Biochemist: The target is a secretion system C-terminal sorting domain-containing protein from Aequorivita, possibly just one domain of it. Its sequence is MADLAGVNDNALANFSLSPNPASGRVNINTTVAGEKHVVVYDVLGKQVINTTVAGNELNISSLKAGVYMVSVTQNKVSATKKLIVQ

The starting nanobody, numbered sequentially rather than by an antibody scheme, is QVQLVESGGGVVQAGGSLRLSCAASGSTSNIFRMAWYRQAPGNVRRLVAAILVSDGKTNYEDSVRGRFTISRDNAENTVSLQMNSLKPEDTAIYYCNVEDLSSSGLDVFRSWGQGTQVTVSS

Predicted starting complex, target first:
């Protein structure tokens, strides 16, 4: 899956994931309220989640334990953080 | 940040071979994944092959499996893509990609090369 056009890497202000490590769900915190486009990749770059989240909560119950990269885009700016799933 | 320089692209007949190479420089100590992507005209950039720095595990797009081999050179921070049995549908701009972690281990940075053209004629 290709990256979104026009997205600035690691430009999303005050982006955080909590808890991390996480199980079942994780909160995606950003400064600006509103819809977020979320893509989760495994370490080899395989896309395992591609969704739009209206609030802050991402359902990760489908993910096996391991290390993942969570890419969040909001208002054409983005950032990526490591997520540890237990 | 990481700077990437690709080489090895060109024009080749169907059935031929090319080897792409990509040298990473700069802040390279936290690179965890190296990869090749490609973009054909009118299409989005797609993953071709990836390799993990830690254990050398690889992943390939289905259409290239068995024909392309990604490898990481022991000279460090160089990733190569050996492309055999090339087909016209492999024609694309090929981009080197690395992913590295911030010093905290929480932020993922992605770096891209400028791309190298591969053209396979029939």
């Amino acid at each position: 899956m290709a990256d979104l056009a026009g997205v600035n890497d690691n430009a999303l202000a005050n982006f955080s994931l909590s808890p991390n490590p996480a199980s079942g769900r994780v909160n995606i915190n950003t400064t600006v309220a509103g819809e977020k486009h979320v893509v989760v990749y495994d370490v080899l770059g395989k896309q395992v989640i591609n969704t739009t989240v209206a609030g802050n909560e991402l359902n990760i119950s489908s993910l096996k334990a391991g290390v993942y990269m969570v890419s969040v885009t909001q208002n054409k700016v983005s950032a990526t953080k490591k997520l540890i799933v237990q | 940040q990481v700077q990437l320089v690709e080489s090895g692209g060109g024009v080749v007949q169907a059935g031929g071979s090319l080897r792409l190479s990509c040298a990473a420089s700069g802040s390279t100590s936290n690179i965890f994944r190296m990869a090749w992507y490609r973009q054909a005209p009118g299409n989005v950039r797609r993953l071709v092959a990836a390799i993990l720095v830690s254990d050398g595990k690889t992943n390939y797009e289905d259409s290239v499996r068995g024909r392309f081999t990604i490898s990481r050179d022991n000279a460090e921070n160089t990733v190569s893509l050996q492309m055999n049995s090339l087909k016209p549908e492999d024609t694309a701009i090929y981009y080197c990609n690395v992913e590295d972690l911030s010093s905290s281990g929480l932020d993922v940075f992605r770096s891209w090369g400028q791309g190298t053209q591969v053209t396979v004629s029939s």

Where is the site?

Structural biologist: It spans the target's strand residues M69 and T80 to K82, the V43 to G45 loop, and loop residues near the N-terminus, including N10. All structures and binding effects here come from computation, not measurement.

Biochemist: What does N59->L + F109->Y do to the nanobody?

Structural biologist: Predicted affinity rises, making this the best design so far. In CDR2, leucine keeps asparagine's contact with the target's L44 and also reaches K46. In CDR3, tyrosine lies against the target's N10, as phenylalanine does. Either change could be responsible.

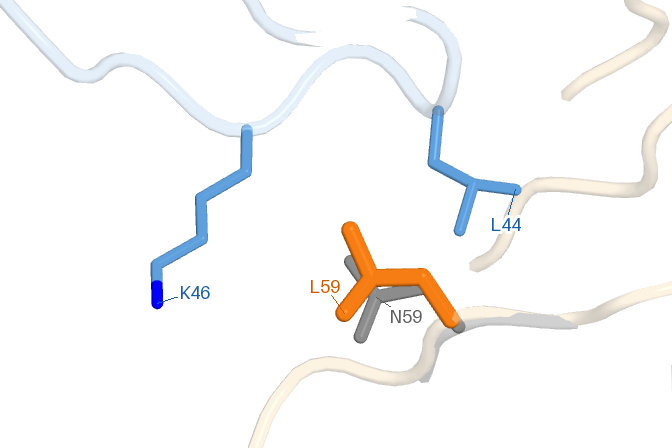
N59->L beside the target's L44 and K46, with the old side chain gray, the new one orange and target residues blue. Each close-up shows one of several predicted models, with close polar atoms joined by dashes; only those that persist from model to model count as bonds in the text.

Biochemist: And F32->L + G105->V?

Structural biologist: Computed binding drops sharply, with no reliable pose. F32 in CDR1 normally rests on the target's M69, while the backbone of G105 in CDR3 hydrogen-bonds to K82. Losing the ring or crowding that backbone could each be costly.

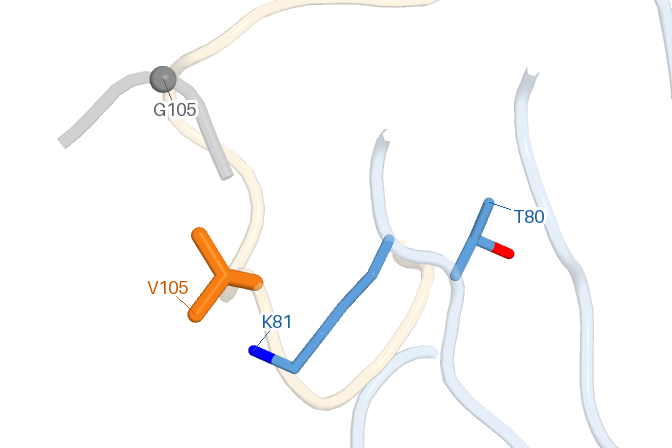
G105->V near the target's T80 and K81, laid onto the earlier pose.

Biochemist: What about L59->S?

Structural biologist: Predicted affinity holds about steady, so leucine stays. Serine still touches the target's L44 but loses K46. That contact seems dispensable, hinting that Y109 supplies the earlier gain.

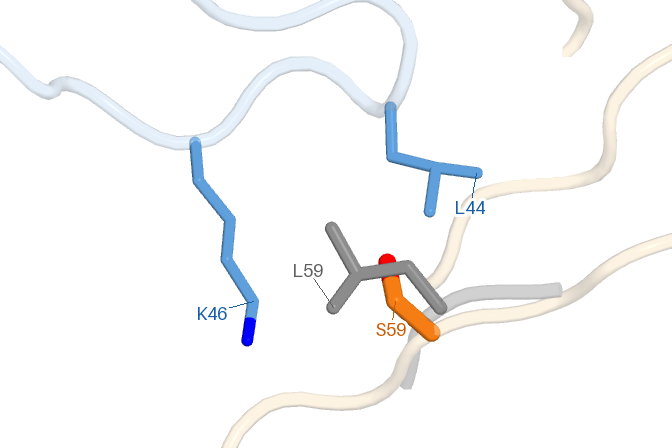
L59->S beside the target's L44 and K46.

Biochemist: How does L52->F + K57->R fare?

Structural biologist: It is far less likely to bind, by the model, which cannot place it convincingly. Both original CDR2 residues lean on the target's L44, and L52 also meets V43. Larger side chains may not fit around that loop.

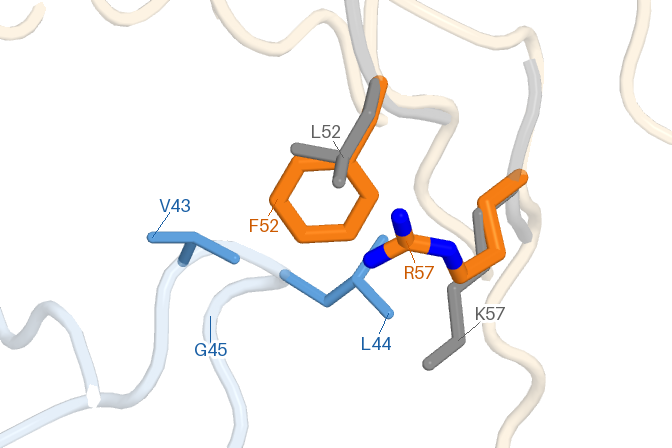
L52->F + K57->R near the target's V43, L44 and G45, laid onto the earlier pose.

Biochemist: And R33->S + L59->N?

Structural biologist: The pair is predicted to impair binding severely, leaving no dependable pose. R33 in CDR1 lies against the target's L44 and hydrogen-bonds to its backbone, a reach serine lacks. Since the starting design accommodates N59, I suspect the loss of arginine.

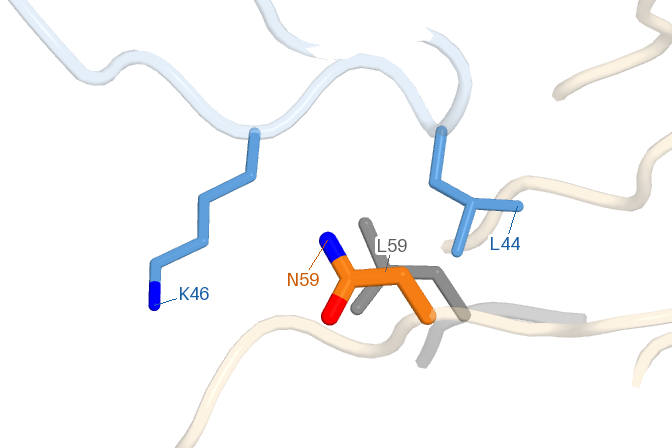
L59->N beside the target's L44 and K46.

Biochemist: What happens with R33->M + L106->E?

Structural biologist: Predicted affinity falls steeply, and the pose is uncertain. Methionine is long but cannot donate arginine's hydrogen bond. L106 in CDR3 pairs backbone to backbone with the target's K82, which glutamate might disturb. Their effects cannot be separated.

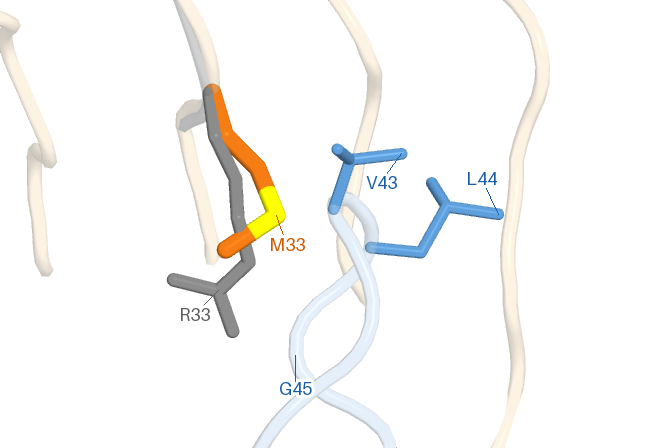
R33->M near the target's V43, L44 and G45, laid onto the earlier pose.

Biochemist: And F32->W + G105->E?

Structural biologist: It is predicted to bind much more weakly, again without a trustworthy pose. Tryptophan may be too large beside the target's M69, or glutamate may upset the backbone bond to K82.

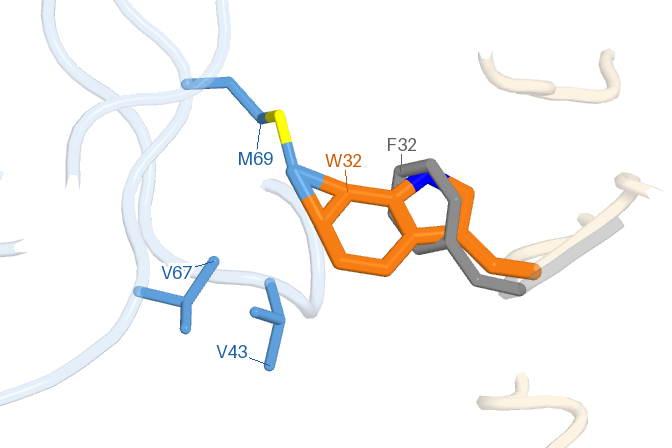
F32->W near the target's V43, V67 and M69.

Biochemist: What about F32->D + R33->M?

Structural biologist: Computed binding goes far down, and no clear placement emerges. Aspartate would bring a charge to the target's nonpolar M69, while methionine gives up the bond to L44's backbone. Both are plausible causes.

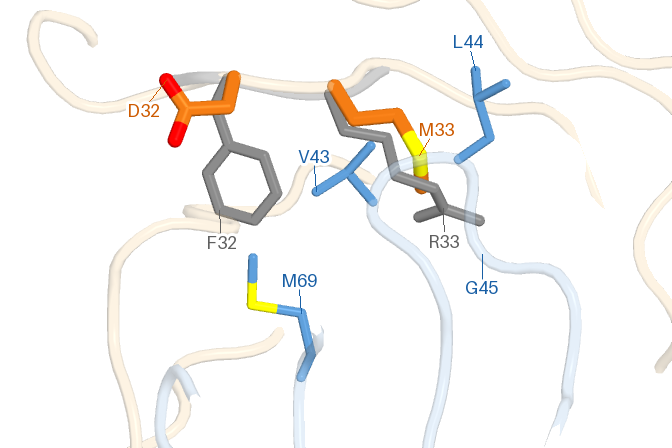
F32->D + R33->M near the target's V43, L44, G45 and M69, laid onto the earlier pose.

Biochemist: And R33->T + R110->P?

Structural biologist: The model makes binding much less likely and settles on no pose. Threonine probably cannot reach the target's L44 backbone. Proline removes R110's salt bridge to the target's D3 and may also constrain CDR3.

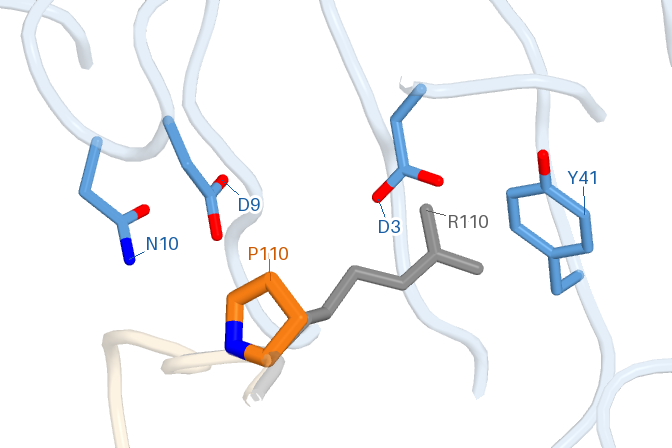
R110->P near the target's D3, D9, N10 and Y41, laid onto the earlier pose.

Biochemist: What does E99->N do?

Structural biologist: It is predicted to bind more tightly and becomes the best design so far. This CDR3 glutamate has no steady target contact, and asparagine only grazes M69. The pose shifts, however, with the binder's L101 and V108 gaining contact with the target's K82. Removing the charge may let the loop settle better.

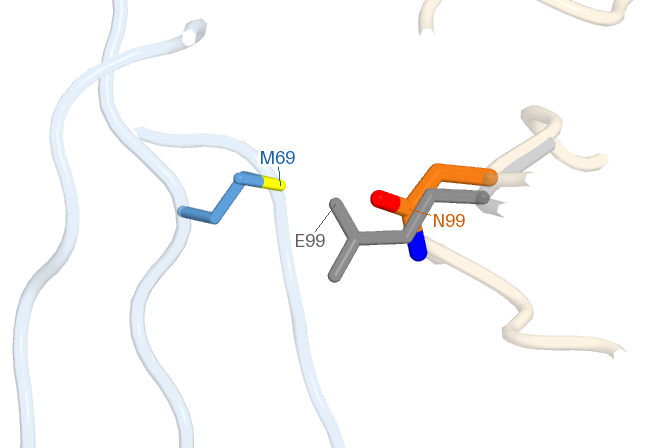
E99->N near the target's M69.

Biochemist: And K57->R + L59->S on top of that?

Structural biologist: Computed binding is essentially unchanged, so neither is kept. Arginine sits more fully on the target's L44 than lysine, while serine loses K46. The binder's Y109 gains contact with N10, but L101 leaves K82. Arginine's tolerance here points toward L52->F as the problem in the earlier pairing.

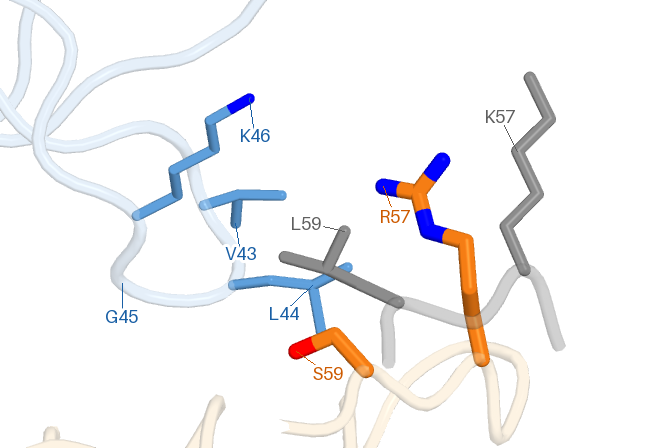
K57->R + L59->S beside the target's V43, L44, G45 and K46.

Biochemist: What about L59->S + R110->S?

Structural biologist: Predicted affinity rises, and both changes enter the best design so far. S59 keeps the target's L44 and loses K46. By now R110 merely brushes T80, whereas serine hydrogen-bonds to the backbone of the target's L4. Because L59->S alone is neutral in an earlier design, that new bond is the likelier explanation.

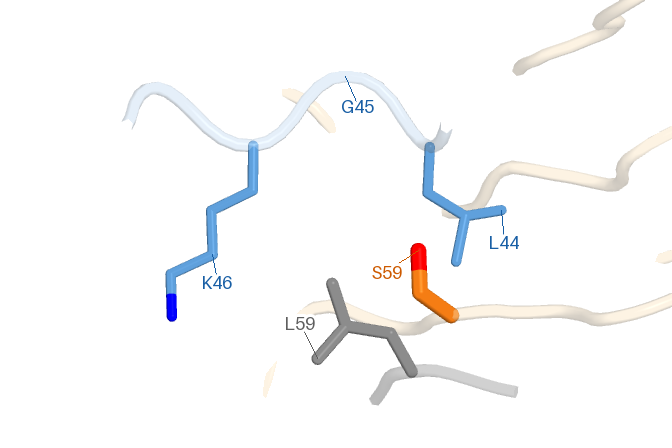
L59->S beside the target's L44, G45 and K46.

Biochemist: And S59->M + V108->Y?

Structural biologist: Computed binding plunges, and the model cannot position the nanobody reliably. V108 in CDR3 nestles among the target's M69, T80, K81 and K82, pairing with T80's backbone. Tyrosine probably overfills that space, although methionine replacing serine beside L44 could contribute.

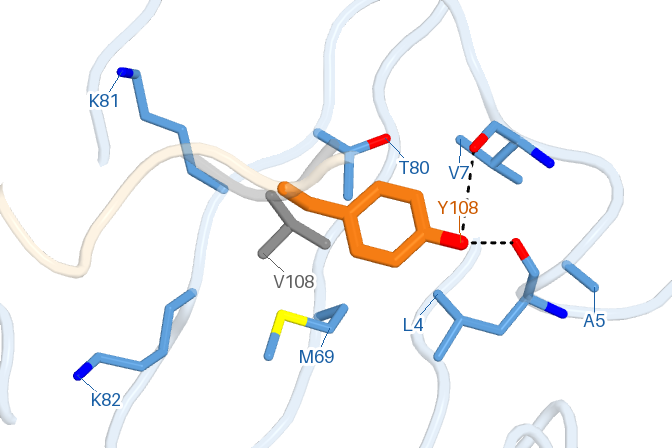
V108->Y among the target's L4, A5, V7, M69, T80, K81 and K82.

Biochemist: How does S59->N + G105->S fare?

Structural biologist: It is predicted to bind far more weakly. Asparagine still touches the target's L44, but S105 loses glycine's backbone bond to K82. A new bond from the binder's R33 to V43's backbone does not make up for it. Glycine may allow a backbone shape that other residues resist, which would also fit the valine and glutamate variants.

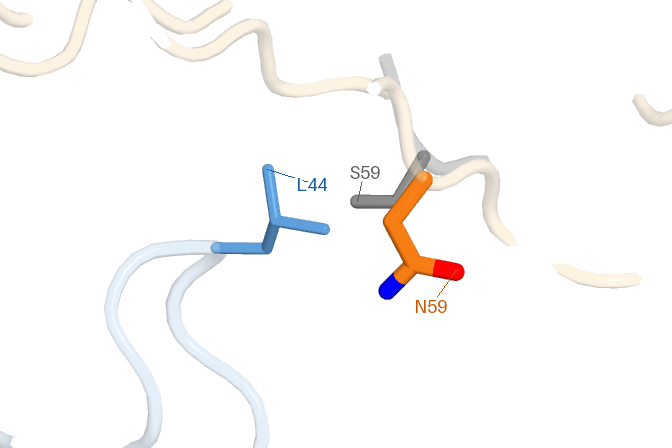
S59->N beside the target's L44.

Biochemist: And A50->V + Y109->L?

Structural biologist: Predicted affinity falls a long way. In CDR2, valine touches the target's L44 as alanine does, but the binder's R33 loses L44 and bonds to V43's backbone instead, while F32 loses V43. Leucine at 109 only skims the target's N8 and N10, where tyrosine lies against N10. Crowding at the loop, loss of the ring, or both could explain it.

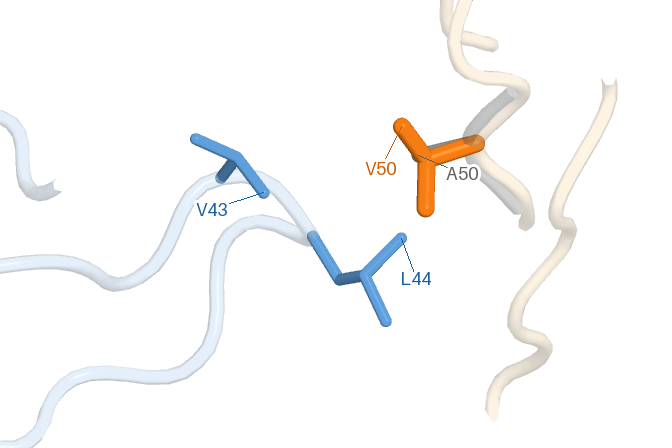
A50->V beside the target's V43 and L44.

Biochemist: What about L52->I + L101->F?

Structural biologist: They are predicted to impair binding greatly. Isoleucine retains the target's V43 and L44, and phenylalanine in CDR3 meets K82 more fully than leucine. The binder's F32 loses V43, while R33 gains a bond to its backbone. These contacts do not readily explain so large a drop.

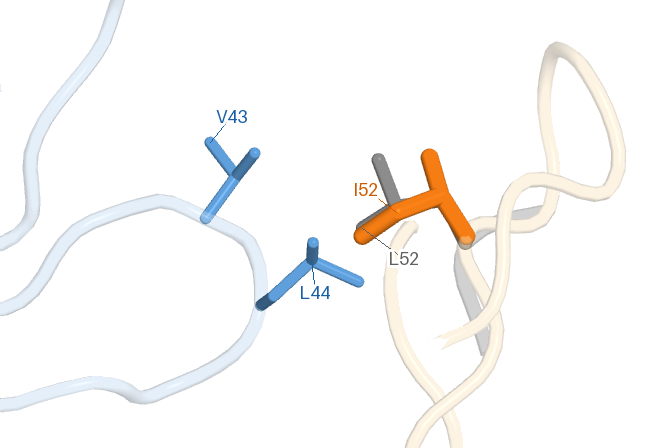
L52->I beside the target's V43 and L44.

Biochemist: Which design is best overall?

Structural biologist: The one carrying N59->S + E99->N + F109->Y + R110->S relative to the start. It is predicted to bind far more tightly, with a confidently modelled interface. Its sequence is QVQLVESGGGVVQAGGSLRLSCAASGSTSNIFRMAWYRQAPGNVRRLVAAILVSDGKTSYEDSVRGRFTISRDNAENTVSLQMNSLKPEDTAIYYCNVNDLSSSGLDVYSSWGQGTQVTVSS

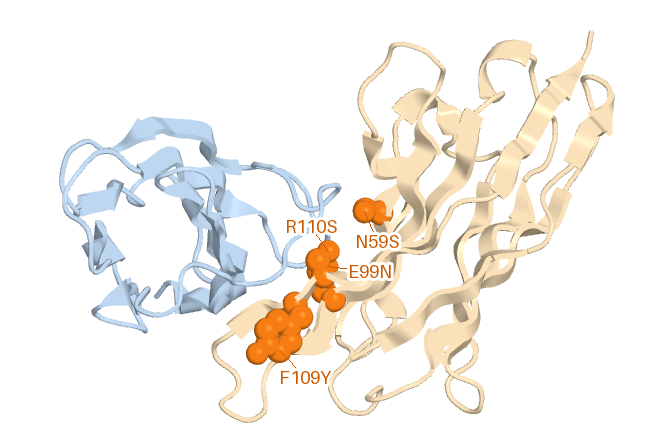
The final complex, with the target pale blue, the binder pale orange and changed side chains as orange spheres.

Biochemist: So what does this target want from a binder?

Structural biologist: The predictions favor enclosing the target's V43 and L44 with nonpolar contacts, including a small A50 and L52, while R33 bonds to L44's backbone and the F32 ring spans V43 and M69. Position 59 can be small, and 57 takes lysine or arginine.

Along the target's T80 to K82 strand, they favor backbone hydrogen bonds from G105, L106 and a compact V108, plus a salt bridge from D107 to K81. Neutral asparagine suits binder position 99, an aromatic ring at 109 meets the target's N10, and serine at 110 reaches L4's backbone.

They argue against replacing F32, R33 or G105, or adding bulk at 50, 52 or 108, though each of those warnings rests on paired changes.